# Reading a minibinder's interface with eIF5A

An asparagine at the start of a strand, just past a loop bearing an arginine and a lysine, marks this site on eukaryotic translation initiation factor 5A (eIF5A) from Penicillium brevicompactum.

Target sequence: MDLTDDKTTDRVVSKPVTALRKNGYVVIDERPGQIVEISRSGNEYHVVATDLATGAKLKATVADDENVDVPDVLRFDRQLLDCENGVISVRLDTGDAKDDIPLPTNEVGDRIKRLYKDEEKDVTVTFLAVMGEEIVFEGKENLQQG

Starting minibinder, 68 residues: PRSRIEIFRSMSPEEQAAFVAGLSGGSEEEFDRRYDALIEEAKRQLDWDAFFRLQDLASEYFAALAAQ

Backbone model:
Amino acid sequence: MDLTDDKTTDRVVSKPVTALRKNGYVVIDERPGQIVEISRSGNEYHVVATDLATGAKLKATVADDENVDVPDVLRFDRQLLDCENGVISVRLDTGDAKDDIPLPTNEVGDRIKRLYKDEEKDVTVTFLAVMGEEIVFEGKENLQQG
Amino acid sequence: PRSRIEIFRSMSPEEQAAFVAGLSGGSEEEFDRRYDALIEEAKRQLDWDAFFRLQDLASEYFAALAAQ
């Protein structure tokens, strides 16, 4: 599925563990996670993250002089074109529509559906591209060009 | 009163970069505390433009430090 056109990324870079910050990103068990907690005990860092795609908890313990892998995370927005039957359609940079994107079954998906269907707003959907995956991250009313 | 995120968003791009660089004060511990508070505020407000802008600026700041 090519939701990003040319925004796809599988880039991962090595950084010192001391560069990690809460709400930043880290690779644990070959999965991209968003950091929810970092704590230090002695010469070690304890990192807890949430898998960006699945929501699973990820944990790692890293010596304070070691590096960790940090994924490149690209953000991009698309105009919502349609929301029906548990899927959404968005406009690509080419002007073409991309259909049959699964609507998340969580609070983000509920917000997108409410804004578009119930409130009849123009909706911008934010996606993340990370380690070869594309994730529906958020949806909000589009107030641009107002 | 205006929230810290509202103030951040009113800044020019150059002011925002200087603001994030200035969070380091005298220690990385102080940077972490101040940065964490801002990020959590952006999340509470669902202000994802501010959230991602803060992340980008922090990444750039630390990348510049590592290059020295």

All structures and binding effects described here are computed rather than measured.

The asparagine is the target's N23, and the loop residues are R21 and K22. The binder's third helix runs along these three, while its fourth also reaches the target's Y25, R75, L128, F137, E138 and K140. Each design mutates the parent, meaning the best binder so far, and is compared with it.

## Helices 3 and 4 and the loop between them

Where does a design with D to H at position 49 and R to E at position 53 stand relative to the parent?

Behind it in predicted binding. In helix 4, D49 forms a salt bridge with the target's K140, while R53 has no steady partner. The new design cannot be placed reliably on the target. Losing the bridge may matter, but the two mutations cannot be judged separately.

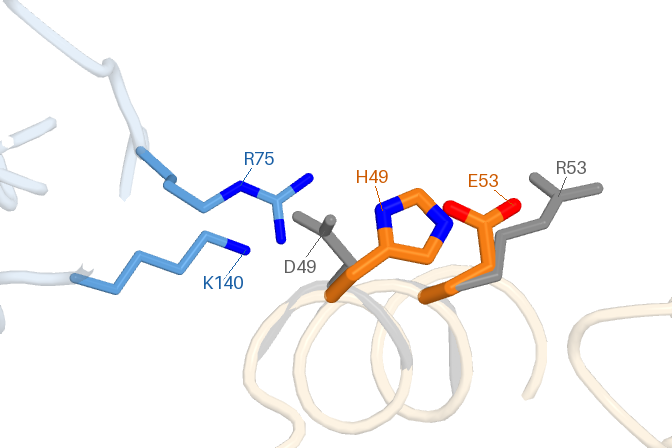
D to H at 49 and R to E at 53, overlaid on the parent's pose near target R75 and K140, with old side chains gray, new ones orange and target residues blue. In every panel, a dashed line is a polar contact in that particular model; the discussion ignores those that don't recur across predictions.

Good or bad for binding: F to Y at position 31 with L to F at position 46?

Bad, by prediction. F31 in helix 3 grazes the target's R21, and L46 in the loop grazes its R111 and E138. No dependable pose emerges afterward, and such faint contacts do not reveal which mutation is responsible.

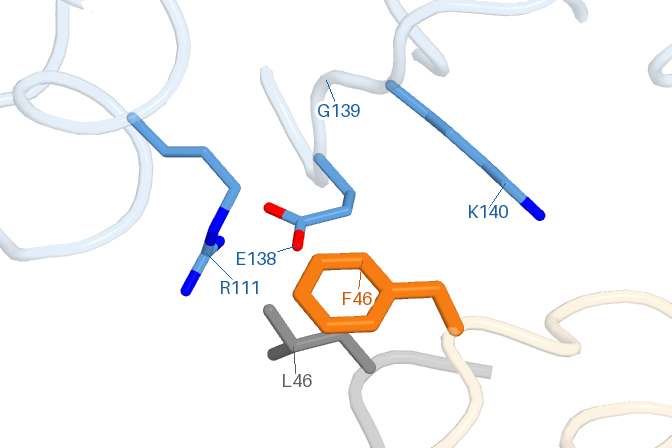
L to F at 46, beside target R111, E138, G139 and K140.

Should F to Y at position 52 be considered a downgrade from the parent?

Yes, a large predicted downgrade. F52, in helix 4, rests against the target's R75, L128 and F137, and with tyrosine the binder's placement becomes uncertain. The only addition is a hydroxyl, which may lack room or a hydrogen-bond partner on this largely nonpolar patch.

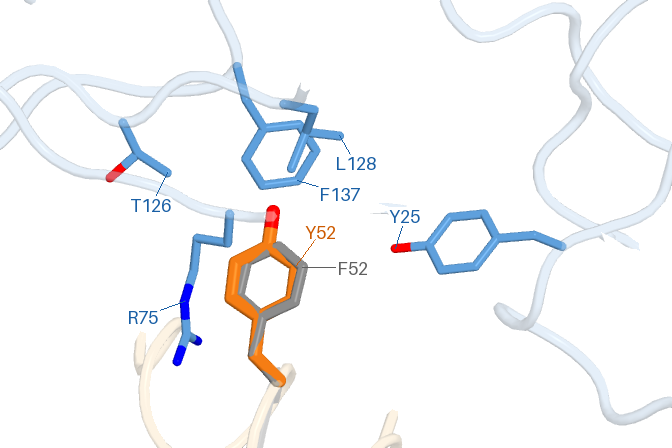
F to Y at 52, overlaid on the parent's pose among target Y25, R75, L128 and F137.

Which tag fits Y to K at position 35: better, worse or tie?

Worse, as modelled. Y35 in helix 3 brushes the target's R21 and K22, whereas the lysine design finds no convincing pose. A positive charge beside two basic residues probably brings repulsion.

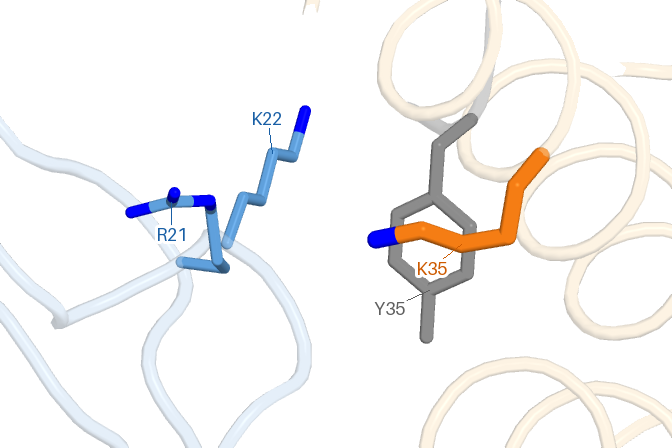
Y to K at 35, beside target R21 and K22.

Where does L to M at position 46 place a design against the parent?

Ahead in predicted binding. Where leucine only skims the target's R111 and E138, M46 settles against both and against K140, to which it also makes a backbone hydrogen bond. A flexible, unbranched side chain seems to fit along these long residues in a way that leucine, and perhaps the earlier phenylalanine, cannot. This design becomes the parent.

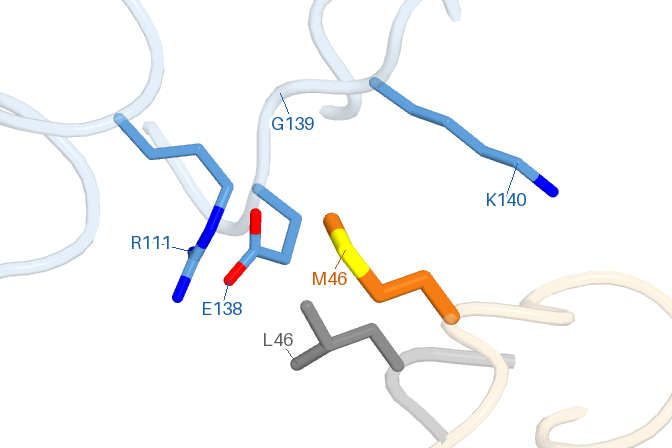
L to M at 46, beside target R111, E138, G139 and K140.

## The target's patch around L128 and F137

With M46 in place, is F to Y at position 52 good or bad for binding?

Very bad, the prediction says. F52's contacts with the target's R75, L128 and F137 again give way to an unresolved pose. The improved loop apparently cannot offset the hydroxyl.

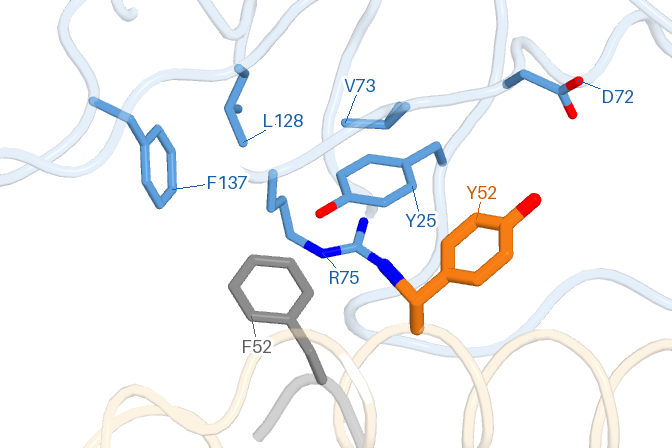
F to Y at 52, among target Y25, V73, R75, L128 and F137.

Does F to R at position 52 count as a downgrade?

Yes, a steep one in computed binding. The ring that lies on the target's R75, L128 and F137 is gone, and no trustworthy arrangement results. Arginine would put a charge on nonpolar surface, next to the like-charged R75. Together with tyrosine, it suggests that this spot resists polar groups.

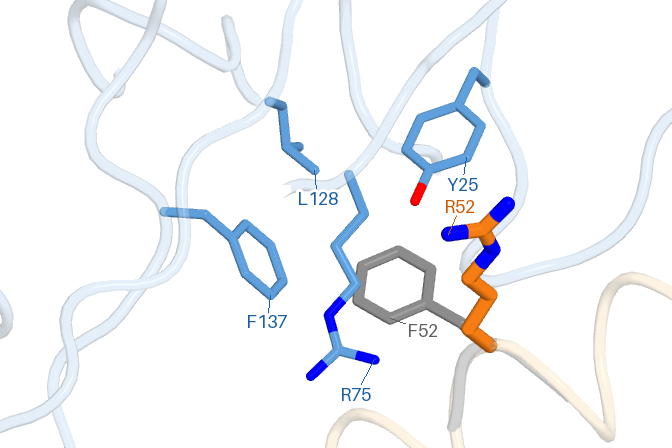
F to R at 52, overlaid on the parent's pose among target Y25, R75, L128 and F137.

## Around the target's K22 and N23

Better, worse or tie: E to S at position 40?

Worse, by prediction. E40 in helix 3 makes a salt bridge to the target's K22 and a hydrogen bond to N23. Serine, short and uncharged, keeps neither. The binder's I39 and K43 also lose their contacts with N23, suggesting that this whole stretch loosens.

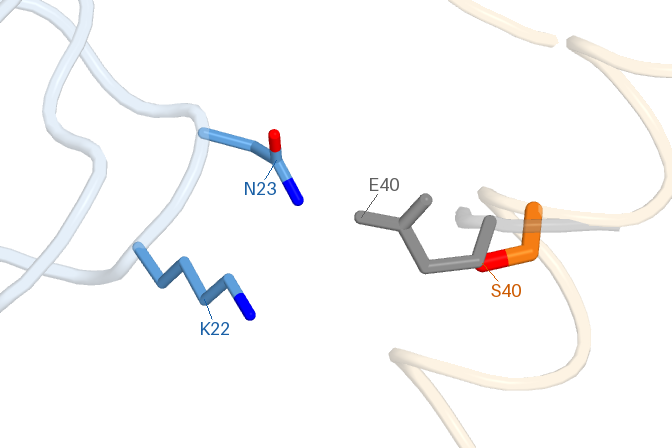
E to S at 40, beside target K22 and N23.

How does a design with E to H at position 40 stand against the parent?

Far behind in modelled binding. Glutamate's links to the target's K22 and N23 are replaced by no clear docking at all. Like serine, histidine lacks the negative charge, and its bulkier ring may account for the greater cost.

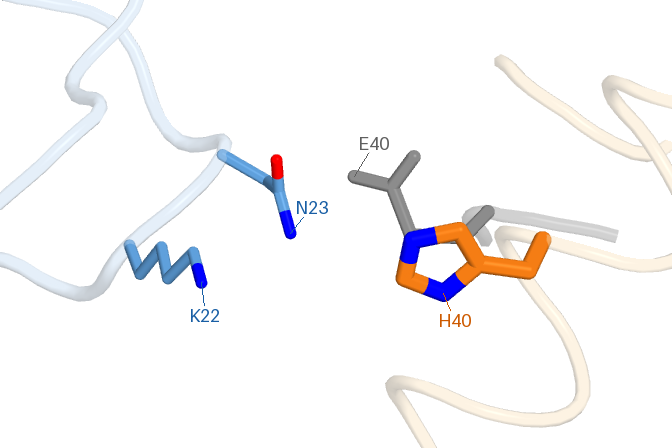
E to H at 40, beside target K22 and N23.

Is K to M at position 43 good or bad for binding?

Good, as computed. K43 in helix 3 hydrogen-bonds to the target's N23, whereas M43 lies snugly against it. The gain comes even though the binder's E40 loses its hydrogen bond to N23 and F51 eases away from that residue. Removing a positive charge near a basic loop may help, as may the packing. The parent now carries M43 and M46.

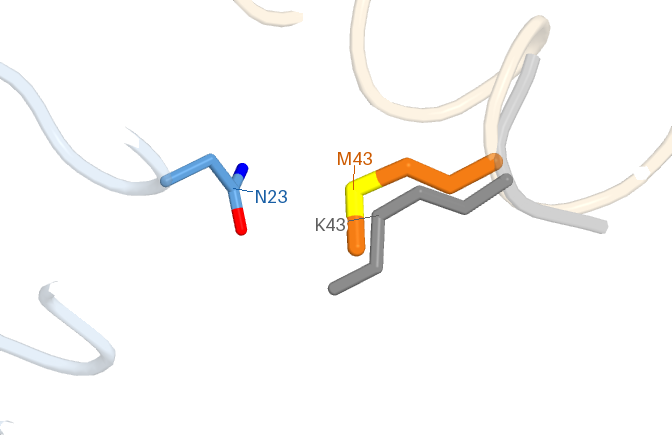
K to M at 43, beside target N23.

Should F to A at position 51 with F to L at position 62 be called a downgrade?

Yes, a large one is predicted. In helix 4, F51 lightly meets the target's N23, Y25, Q34 and F137, while F62 leans on its R21. Without both rings, the design has no settled position. Lost packing is a plausible cause, though neither mutation is tested alone.

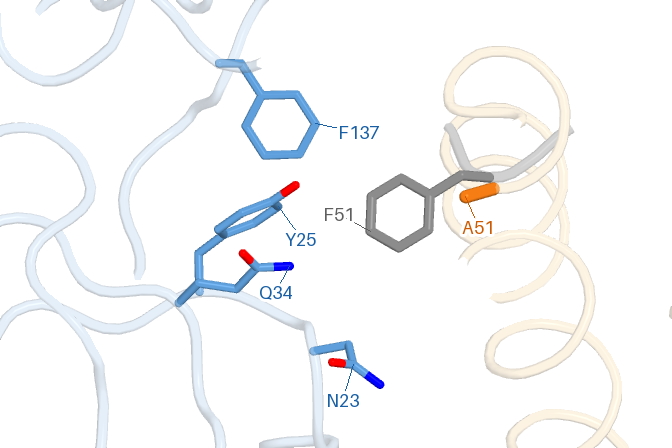
F to A at 51, overlaid on the parent's pose near target N23, Y25, Q34 and F137.

Which tag suits D to H at position 32 with F to Y at position 51: better, worse or tie?

Worse, by a wide computed margin. D32 in helix 3 sits against the target's R21 and forms a salt bridge with it, while F51 skirts the surface around N23. The new pose is uncertain. Either the missing charge or the added hydroxyl could be at fault.

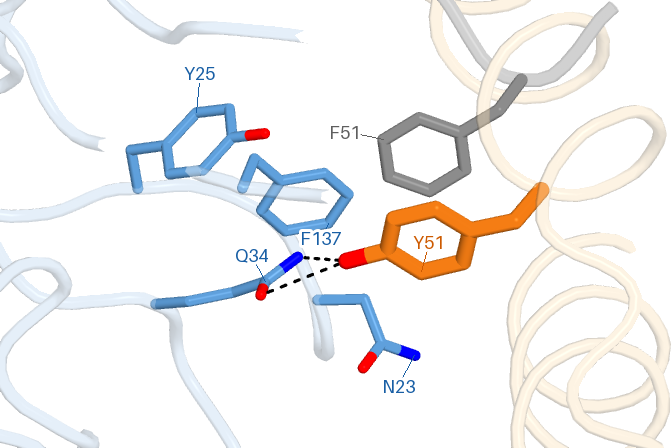
F to Y at 51, near target N23, Y25, Q34 and F137.

Where does I to H at position 39 leave a design relative to the parent?

Far behind in predicted binding. I39 in helix 3 presses on the target's N23, and the histidine design cannot be placed with confidence. A flat, polar ring is probably a poor substitute for that branched hydrocarbon.

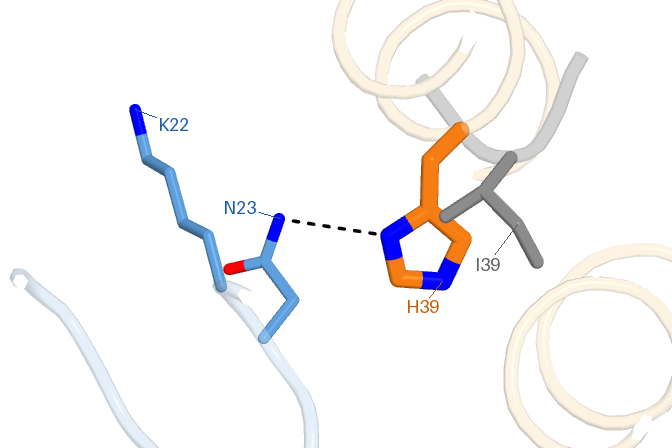
I to H at 39, beside target K22 and N23.

Good or bad for binding: F to Y at position 51 on its own?

Very bad, as modelled. F51 makes only glancing contact with the target's N23, Y25, Q34 and F137, yet tyrosine leaves no reliable pose. Those contacts hardly explain so large a loss, although the hydroxyl may be costly to bury. This mutation could suffice to explain the earlier pairing with H32, whose own effect remains unknown.

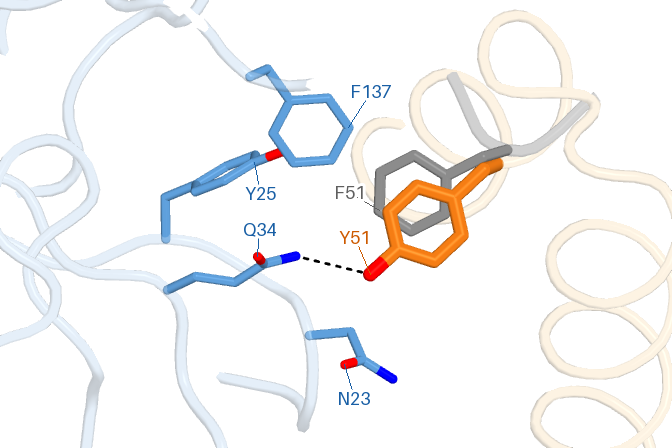
F to Y at 51, with target N23, Y25, Q34 and F137.

## The target's stretch from K15 to R21

Is S to T at position 3 with A to V at position 63 a downgrade from the parent?

No, a large predicted upgrade. Position 3, in a loop, has no lasting target contact before or after. In helix 4, A63 has none either, but the larger V63 reaches the target's K15, presumably along its hydrocarbon stem.

Elsewhere, the binder's W48, F51 and F52 gain packing against the target's R75, N23 and Y25, respectively. Meanwhile E40 loses its salt bridge to target K22, M46 its packing against E138, and Q55 its hydrogen bond to Y25. Valine offers the more visible explanation, but neither mutation is isolated. Both pass into the new parent.

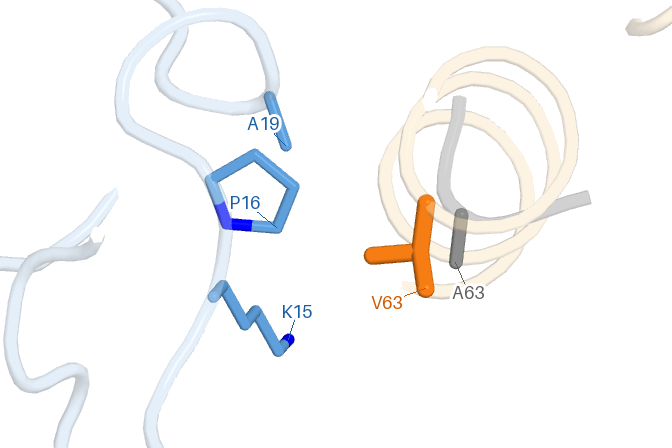
A to V at 63, with the old binder overlaid on the new pose near target K15, P16 and A19.

Would you tag F to R at position 62 better, worse or tie?

Much worse, by prediction. F62 in helix 4 covers the target's A19 and R21, and the arginine design has no well-defined pose. It likely gives up a nonpolar contact while bringing two positive charges together.

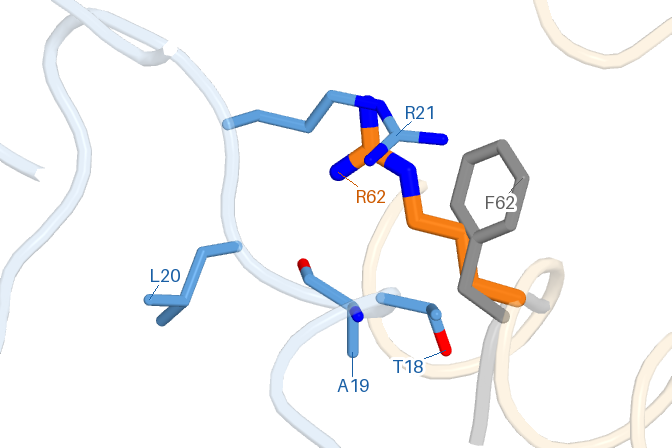
F to R at 62, overlaid on the parent's pose near target T18, A19, L20 and R21.

## The whole interface

The best design carries S to T at position 3, K to M at 43, L to M at 46 and A to V at 63. It is predicted to bind far better than the start, with a confidently modelled interface.

Final sequence: PRTRIEIFRSMSPEEQAAFVAGLSGGSEEEFDRRYDALIEEAMRQMDWDAFFRLQDLASEYFVALAAQ

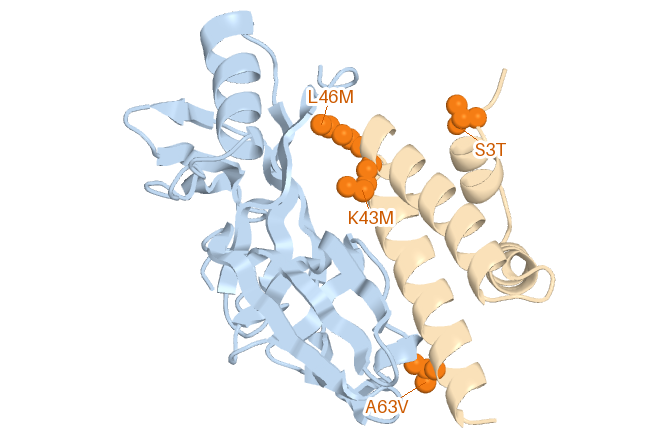
The final complex, with the target pale blue, the binder pale orange and side chains that differ from the start as orange spheres.

The predictions favor nonpolar packing around the target's N23, supplied by the binder's I39, M43 and F51, while Q55 hydrogen-bonds to the asparagine's backbone. On the neighbouring strands, they favor phenylalanine at 52 against target Y25, R75 and L128, and flexible methionine at 46 against target R111 and K140. The binder's W48, never varied, lies across target R75, T126, F137 and E138. Further along helix 4, the favored design sets F62 on target A19 and R21, and V63 on K15.

Acidic binder residues complement the site's positive charges: E28 and D32 pair with target R21, and D49 now pairs with R75. Glutamate at 40 is favored over serine or histidine, although its salt bridge is absent from the final model.

The predictions argue against tyrosine at 51 or 52, histidine at 39 or 40, and positive charges at 35, 52 or 62, where the binder faces basic residues of the target.